Q: The target is human C2 domain-containing protein 3 (C2CD3), and the binder is an antibody Fv.

Target sequence: SSGLLDVGLRYRRSPRTAEGVLAARTVSISVQIIRACGLQAAAKALAEREPALQFSATVGVNASVTTHLSFLPQGEQRRTHPVACSFCPEFSHHVEFTCNLVTQHCSGEACFLAELLEFAEVIFAVYHENTKSASDIISIESCKEYLLGVVKVPTKELLIKRSGITGWY

Starting design: VH: QVQLVQPGAEVKKPGTSVKLSCKASGYTFTDYYMHWVRQAPGQGLEWIGEINPSGGYTNYNQKFQGRATLTVDKSTSTAYMELSSLRSEDTAVYYCARVPYGFYTFGAFDIWGQGTLLTVSS VL: DIVMTQSPDSLAMSLGERVTLNCKASQSVSSYVSWYQQKPGQSPKLLIYGASNRATGVPDRFSGSGSATDFTLTISSVQAEDVADYHCQQYNNWPYTFGQGTKLEIK

Backbone model:
């Protein structure tokens, strides 16, 4: 009764500057959201949970995926375009998050990014979106997104794996 | 039935500490961030901080830096907020509140506890 | 910190009237605004998230709109049970911040 999400994570440093100062240094965390599969059970559960939606779980879902790094604020979340009418959508989507090597918590304490990555997660949320509302940019009737599932990928392996983290989750 | 249960009241003297509890039930405790928010009498709501129960990640409003500590006990599905060096200005109702994951929902408080009234007076 | 300013501070309305409550952010918060209803002696209840999405179980008379800095909560036909304080909140960036609230009363 579970779907799978095919993702990749990579960690890349910015080139060294002549200054060599840690405060000027950044890294990129690259996230690839390749595809999903096995969304039939999630679609059925959604249809049962939201009967007013009048959703037909036999046609497929209009899937999209959001990406959030647990140590970044809500405004840094990213989202794929929806892929219509599928239980095995192909997203082929890539996002990059630019992070400082030395950063501060909301509390004001400085820390190295590696310390944050030890306990952090990349959080993927998979939704069904109403394509009617998505196609009408002027409409005040907003499309409501419906959560199909959540995938959490710990970031600690980025600290030791040179090729990054890839696979189905 | 999803709910967050908090004790009704605490009375403390200035300079002491308090540890407030929030017992979750009806859902998988580790799937949702827990936040703490306070409301002084007759005043607005103020965010204190957040904790991810699955990994223990915390993040605090700088205003409470060094005084607030958020913890969880996964075995009892209970979140805790400890506030030290209490002052009379800390008199408020303290709420725990749950946040679901989601593009538009992560940061919106979908379930609130009933609140604990903390009174700090000599 | 992002300041959320609500207007009016209070208002009294007759049953069935349309009510519009305003919330203005000191900088862009995209659509990351929620609205809460807080009845006397109770904890807040989520009405609207993402500026315009009704939370589960919230009556259709409640609606939200806005983006960036200017947000509204509208009650299309006010009912007696709508007497409460209403708070907006931004969650675009830390610390999360709330407006000072608007008190709604029935005449």
């Amino acid at each position: 009764s579970s779907g799978l999400l095919d993702v990749g994570l990579r960690y890349r440093r910015s080139p060294r500057t002549a200054e060599g100062v840690l405060a000027a240094r950044t890294v990129s965390i690259s996230v690839q959201i390749i595809r999903a599969c096995g969304l039939q059970a999630a679609a059925k559960a959604l249809a049962e949970r939201e009967p007013a939606l009048q959703f037909s779980a036999t046609v497929g879902v209009n899937a999209s995926v959001t990406t959030h790094l647990s140590f970044l604020p809500q405004g840094e979340q990213r989202r794929t375009h929806p892929v219509a009418c599928s239980f095995c959508p192909e997203f082929s989507h890539h996002v990059e998050f630019t992070c400082n090597l030395v950063t501060q918590h909301c509390s004001g304490e400085a820390c190295f990014l590696a310390e944050l990555l030890e306990f952090a997660e990349v959080i993927f949320a998979v939704y069904h979106e109403n394509t009617k509302s998505a196609s009408d940019i002027i409409s005040i009737e907003s499309c409501k997104e419906y959560l199909l599932g959540v995938v959490k990928v710990p970031t600690k392996e980025l600290l030791i794996k040179r090729s990054g983290i890839t696979g189905w989750y | 039935q999803v709910q967050l249960v908090q004790p009704g009241a605490e009375v403390k003297k200035p300079g002491t500490s308090v540890k407030l509890s929030c017992k979750a039930s009806g859902y998988t405790f580790t799937d949702y961030y827990m936040h703490w928010v306070r409301q002084a009498p007759g005043q607005g709501l103020e965010w204190i901080g957040e904790i991810n129960p699955s990994g223990g990640y915390t993040n605090y409003n700088q205003k409470f830096q060094g005084r607030a500590t958020l913890t969880v006990d996964k075995s009892t599905s209970t979140a805790y907020m400890e506030l030290s060096s209490l002052r009379s200005e800390d008199t408020a109702v303290y709420y725990c509140a749950r946040v679901p994951y989601g593009f538009y929902t992560f940061g919106a408080f979908d379930i609130w506890g009933q609140g604990t009234l903390l009174t700090v007076s000599s | 910190d992002i300041v959320m300013t609500q207007s009016p501070d209070s208002l009294a309305m007759s049953l069935g009237e349309r009510v519009t409550l305003n919330c203005k952010a000191s900088q862009s918060v995209s659509s990351y605004v929620s609205w809460y209803q807080q009845k006397p002696g109770q904890s807040p209840k989520l009405l609207i998230y993402g500026a315009s999405n009704r939370a589960t179980g919230v009556p259709d008379r409640f609606s939200g709109s806005g983006s960036a800095t200017d947000f509204t909560l509208t009650i299309s036909s006010v009912q007696a049970e709508d007497v409460a304080d209403y708070h907006c909140q931004q969650y675009n960036n830390w610390p999360y911040t709330f407006g000072q609230g608007t008190k709604l009363e029935i005449k």

How does this design sit on the target?

A: All structures and binding changes here are computed predictions, not measurements. Numbering runs sequentially along each chain, with binder residues marked VH or VL.

In CDR-H3, VH Y101 lies against target I123, V150 and K152, VH F103 against target T66 and Q77 to R79, and VH F106 against target H68. VH D31 forms a salt bridge with target K152, and VH N52 hydrogen-bonds to target E121. CDR-L3, including VL W94, follows target F71 to G75.

Q: Trial 1 makes VH S54R and Q65K. What is the expected effect on binding?

A: Essentially none is expected, so the starting design stays. VH R54 gains a salt bridge with target E121 but sits near positive target K152, so attraction and repulsion may cancel. VH K65 only grazes target S107, where the glutamine rested.

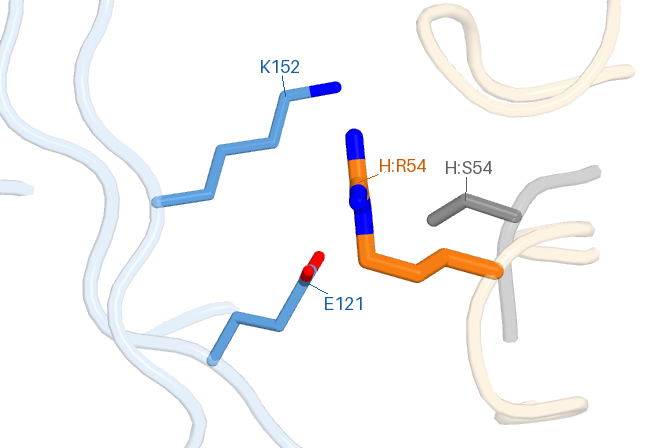
VH S54R beside target E121 and K152, with the old side chain gray, the new one orange and target residues blue. In every panel, a dashed line is a polar contact in that particular model; the text follows the consensus of the predictions, so the two can differ.

Q: In trial 2, which way does binding move with VH F106W?

A: Neither way, by prediction, and the mutation is not kept. Tryptophan still rests on target H68 and adds a hydrogen bond to it, but the backbone bond to target Q74 gives way to packing, plausibly an even trade.

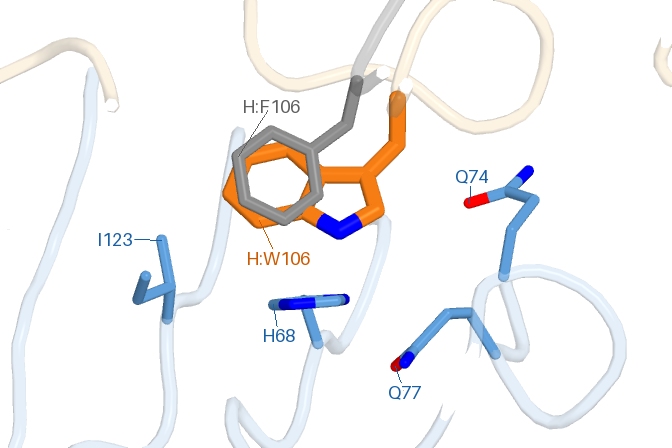
VH F106W with target H68, Q74, Q77 and I123.

Q: Does VH T105L, in trial 3, improve affinity?

A: Yes, predicted affinity improves, making this the best design so far. Threonine has no steady contact, and leucine only brushes target E145. However, backbone hydrogen bonds appear from VH F103 and Y104 to target E145, and from VL R54 to target K144. Leucine may help by settling the loop.

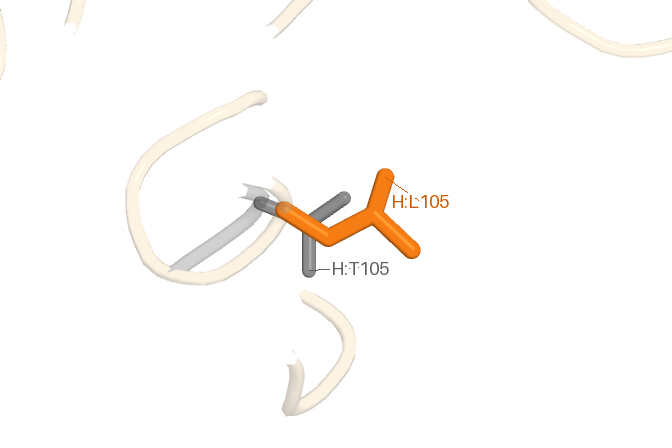
Close-up of VH T105L.

Q: Trial 4 combines VH Q65K, VH L105T and VL G50K. Worth it?

A: Probably not; binding is predicted to fall sharply. The helpful leucine goes, and lysines enter two positions that had no steady contact. The antibody can no longer be placed reliably, so contacts cannot explain the loss.

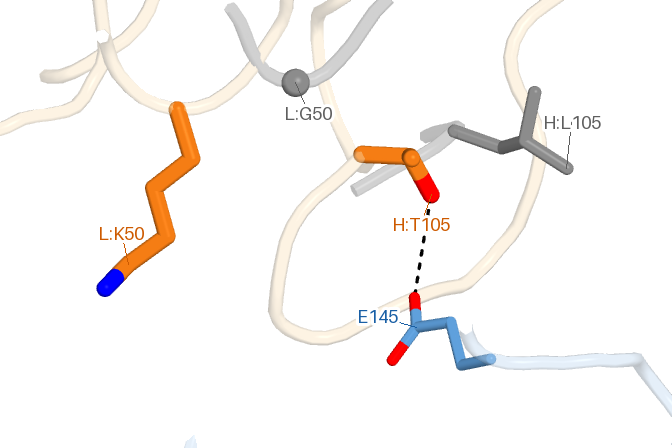
VH L105T and VL G50K with target E145.

Q: What should VH Q65K, VH F103S and VL N92R do in trial 5?

A: They are expected to diminish binding. VH S103 hydrogen-bonds to target R79 and E145 but gives up the ring's packing against target T66, Q77 and R79. VL R92 touches target G75 without the former backbone bond, and VH K65 skims target S107. Either loss could be responsible.

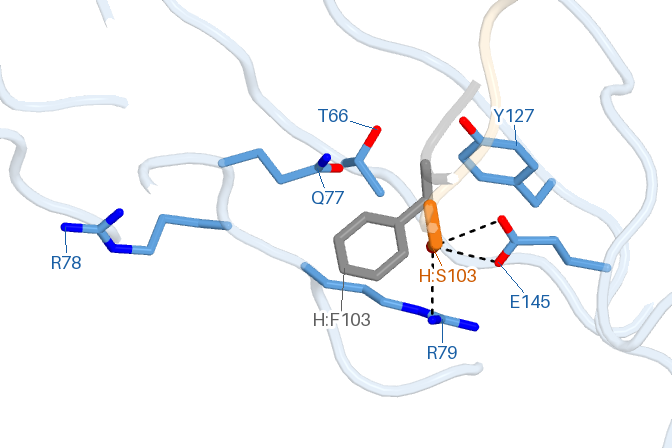
VH F103S with target T66, Q77, R78, R79, Y127 and E145.

Q: Trial 6 pairs VH L105T with VL G50K. Which direction does binding take?

A: Steeply downward in the prediction, again without a reliable placement. This is simply the starting design plus VL G50K, which points to the lysine. A long, charged side chain may not fit where glycine sits.

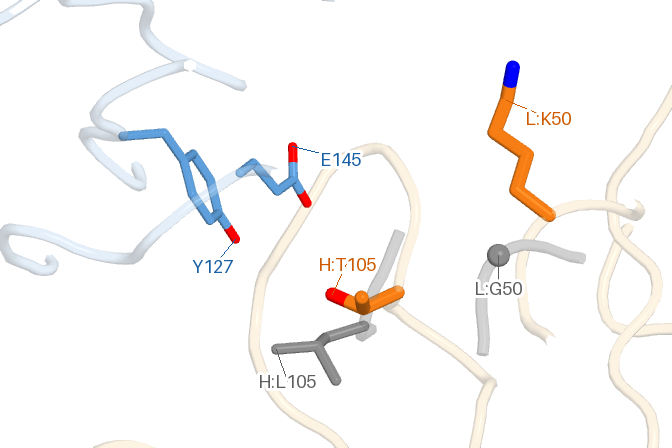
VH L105T and VL G50K with target Y127 and E145.

Q: Does trial 7, with VH E50Q, N59K and Y104H, improve affinity?

A: Yes, modelled affinity improves, and all three carry forward. VH Q50 now grazes target Q74, VH K59 loses a faint contact with target H105, and VH H104 keeps the backbone bond to target E145 while dropping tyrosine's bond to target R79. Elsewhere, VH Y33 engages target H68, though backbone bonds to target Q74 disappear. No single mutation can be credited.

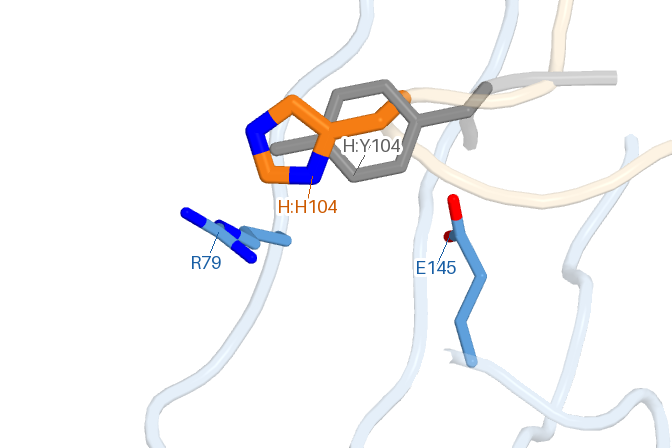
VH Y104H with target R79 and E145.

Q: Are VH Y57N, VH H104W and VL R54I worth making in trial 8?

A: Probably not; weaker binding is predicted. VH N57 trades ring contact with target S70 and F71 for a hydrogen bond to the backbone of target F119. VH W104 keeps its backbone bond, and VL I54 stays marginal, like the arginine. The antibody shifts and VH Y33 leaves target H68, so the cost may be spread out.

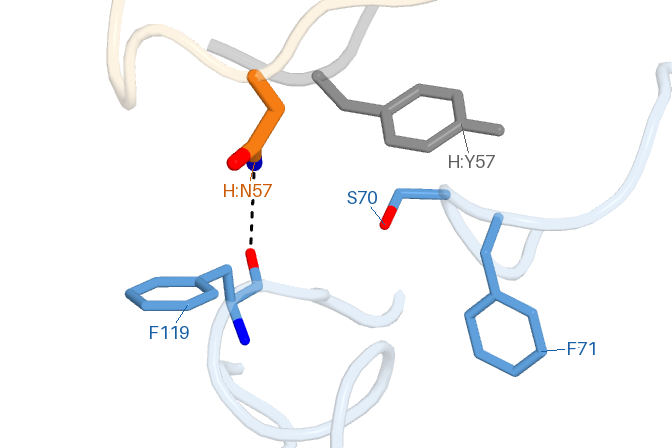
VH Y57N with target S70, F71 and F119.

Q: Trial 9 brings VH F103Y and H104R, with VL N53Y and N92H. What effect is expected?

A: Binding is expected to improve slightly, giving a new best design so far. VH Y103 keeps most of the ring's packing and hydrogen-bonds to target R79, while VH R104 forms a salt bridge with target E129. VL Y53 settles against target C143, and VL H92 adds packing to the backbone bond with target G75. Any of these may contribute.

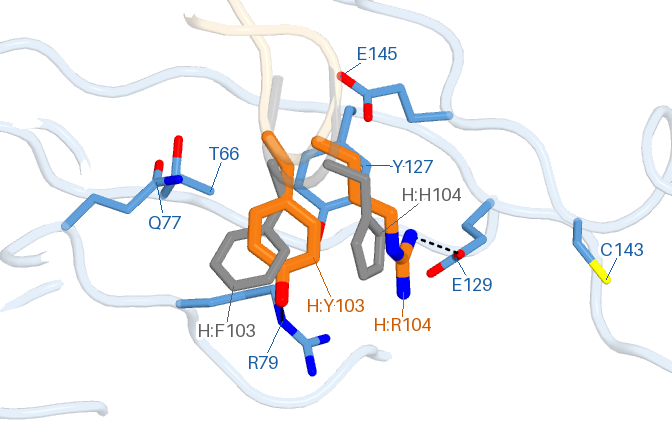
VH F103Y and H104R with target T66, Q77, R79, Y127, E129, C143 and E145.

Q: Which way does binding go with VH Q50I and Y57W in trial 10?

A: Downward, and by a large predicted margin. VH I50 just reaches target Q74, where glutamine had no steady contact, and VH W57 keeps target F71 but loses target S70. Hydrogen bonds from VH Y33 to target H68 and VH S54 to target K152 vanish, suggesting that the pair disturbs its neighbours.

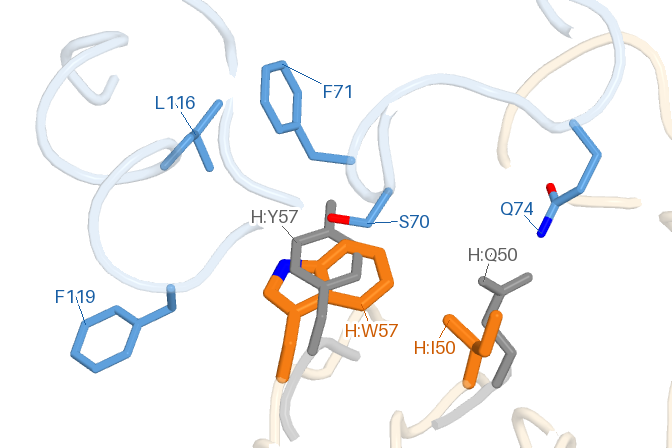
VH Y57W and Q50I with target S70, F71, Q74, L116 and F119.

Q: Does VL Y91S improve affinity in trial 11?

A: No, computed affinity drops greatly. The tyrosine only grazes target Q74, and serine also makes only faint contacts. Yet VH G102 and Y103 lose backbone bonds to target T66 and E145, respectively, so the ring may brace CDR-H3.

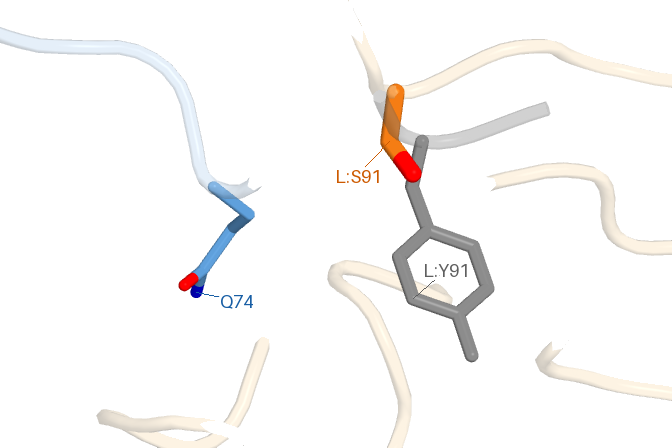
VL Y91S with target Q74.

Q: Trial 12 has VH Y33W, VH Y57W and VL H92Y. Worth it?

A: Probably not; binding is predicted to fall. VH W33 meets target S70 instead of bonding to target H68. VH W57 extends its contacts to target L116 and F119, and VL Y92 holds target G75 as before. Losses elsewhere, including the VH R104 salt bridge, may outweigh the added contact.

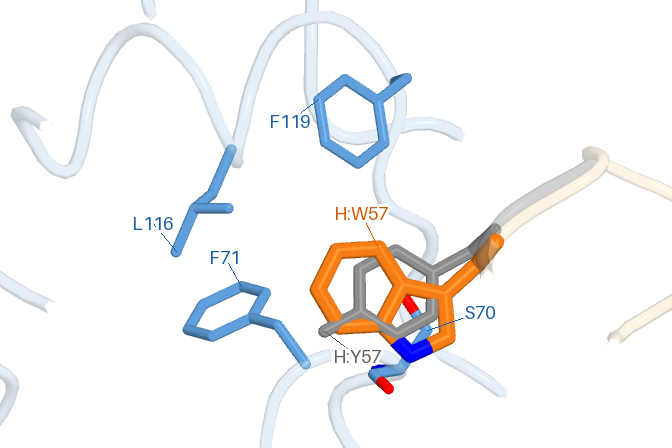
VH Y57W with target S70, F71, L116 and F119.

Q: What is expected of VH G107N in trial 13?

A: It is expected to diminish binding severely. Glycine lies just within reach of target Q74, and with asparagine no dependable complex emerges. The loop may need glycine's smallness or flexibility, though no contacts confirm this.

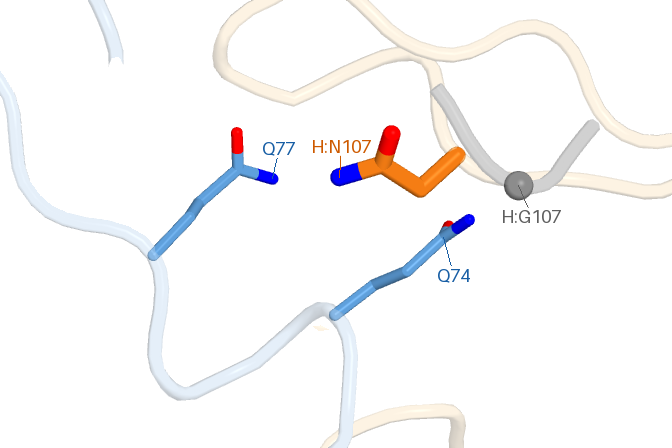
VH G107N with target Q74 and Q77.

Q: In trial 14, which way do VL Y53H and H92Y move binding?

A: No clear change is predicted, so neither is kept. The exchanged rings preserve the contacts with target C143 and G75.

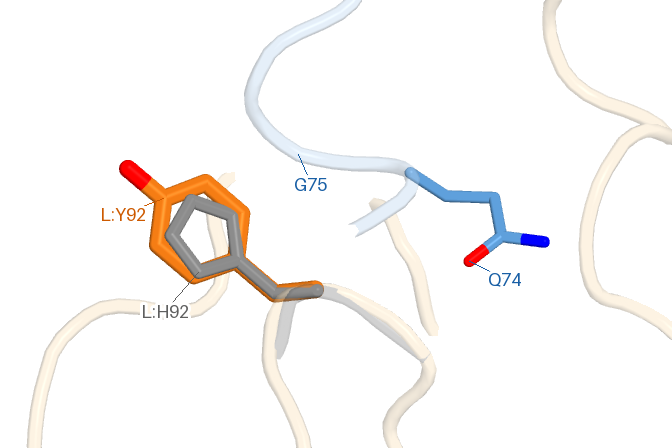
VL H92Y with target Q74 and G75.

Q: Which design is best overall?

A: The one from trial 9, with a confidently modelled interface and far better predicted binding than the start. It carries VH E50Q, N59K, F103Y, Y104R and T105L, plus VL N53Y and N92H.

Final design: VH: QVQLVQPGAEVKKPGTSVKLSCKASGYTFTDYYMHWVRQAPGQGLEWIGQINPSGGYTKYNQKFQGRATLTVDKSTSTAYMELSSLRSEDTAVYYCARVPYGYRLFGAFDIWGQGTLLTVSS VL: DIVMTQSPDSLAMSLGERVTLNCKASQSVSSYVSWYQQKPGQSPKLLIYGASYRATGVPDRFSGSGSATDFTLTISSVQAEDVADYHCQQYHNWPYTFGQGTKLEIK

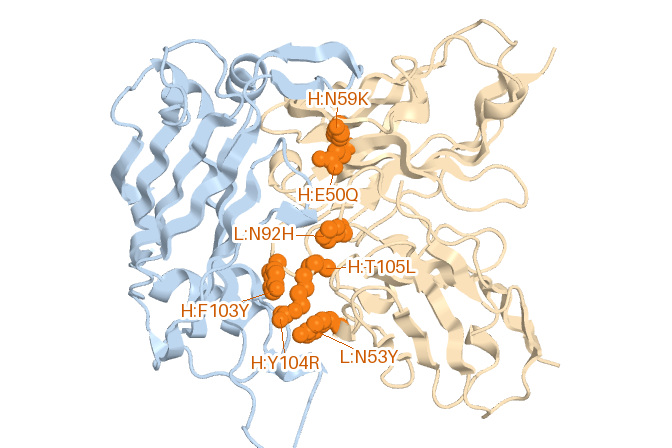
The final complex, with the target pale blue, the binder pale orange and mutated side chains as orange spheres.

Q: What does this target want from a binder?

A: The predictions favor an aromatic CDR-H3: VH Y101 against target I123, V150 and K152, a ring at VH 103 against target T66, R79 and Y127, and phenylalanine or tryptophan at VH 106 against target H68. They favor leucine at VH 105, the only gain traced to one mutation, along with backbone bonds to target E145. Arginine at VH 104 plausibly suits acidic target E129.

Around this core, they favor keeping VH Y33 by target H68, VH Y57 and VL W94 by target F71, and polar VH N52 and S54 by target E121 and K152. Histidine or tyrosine appears acceptable at VL 53 and 92.

They argue against lysine at VL 50, asparagine at VH 107 and serine at VL 91, although the original residues hardly meet the target. Every combination replacing VH Y57 also fares worse, so extra contact alone is no guarantee of better predicted binding.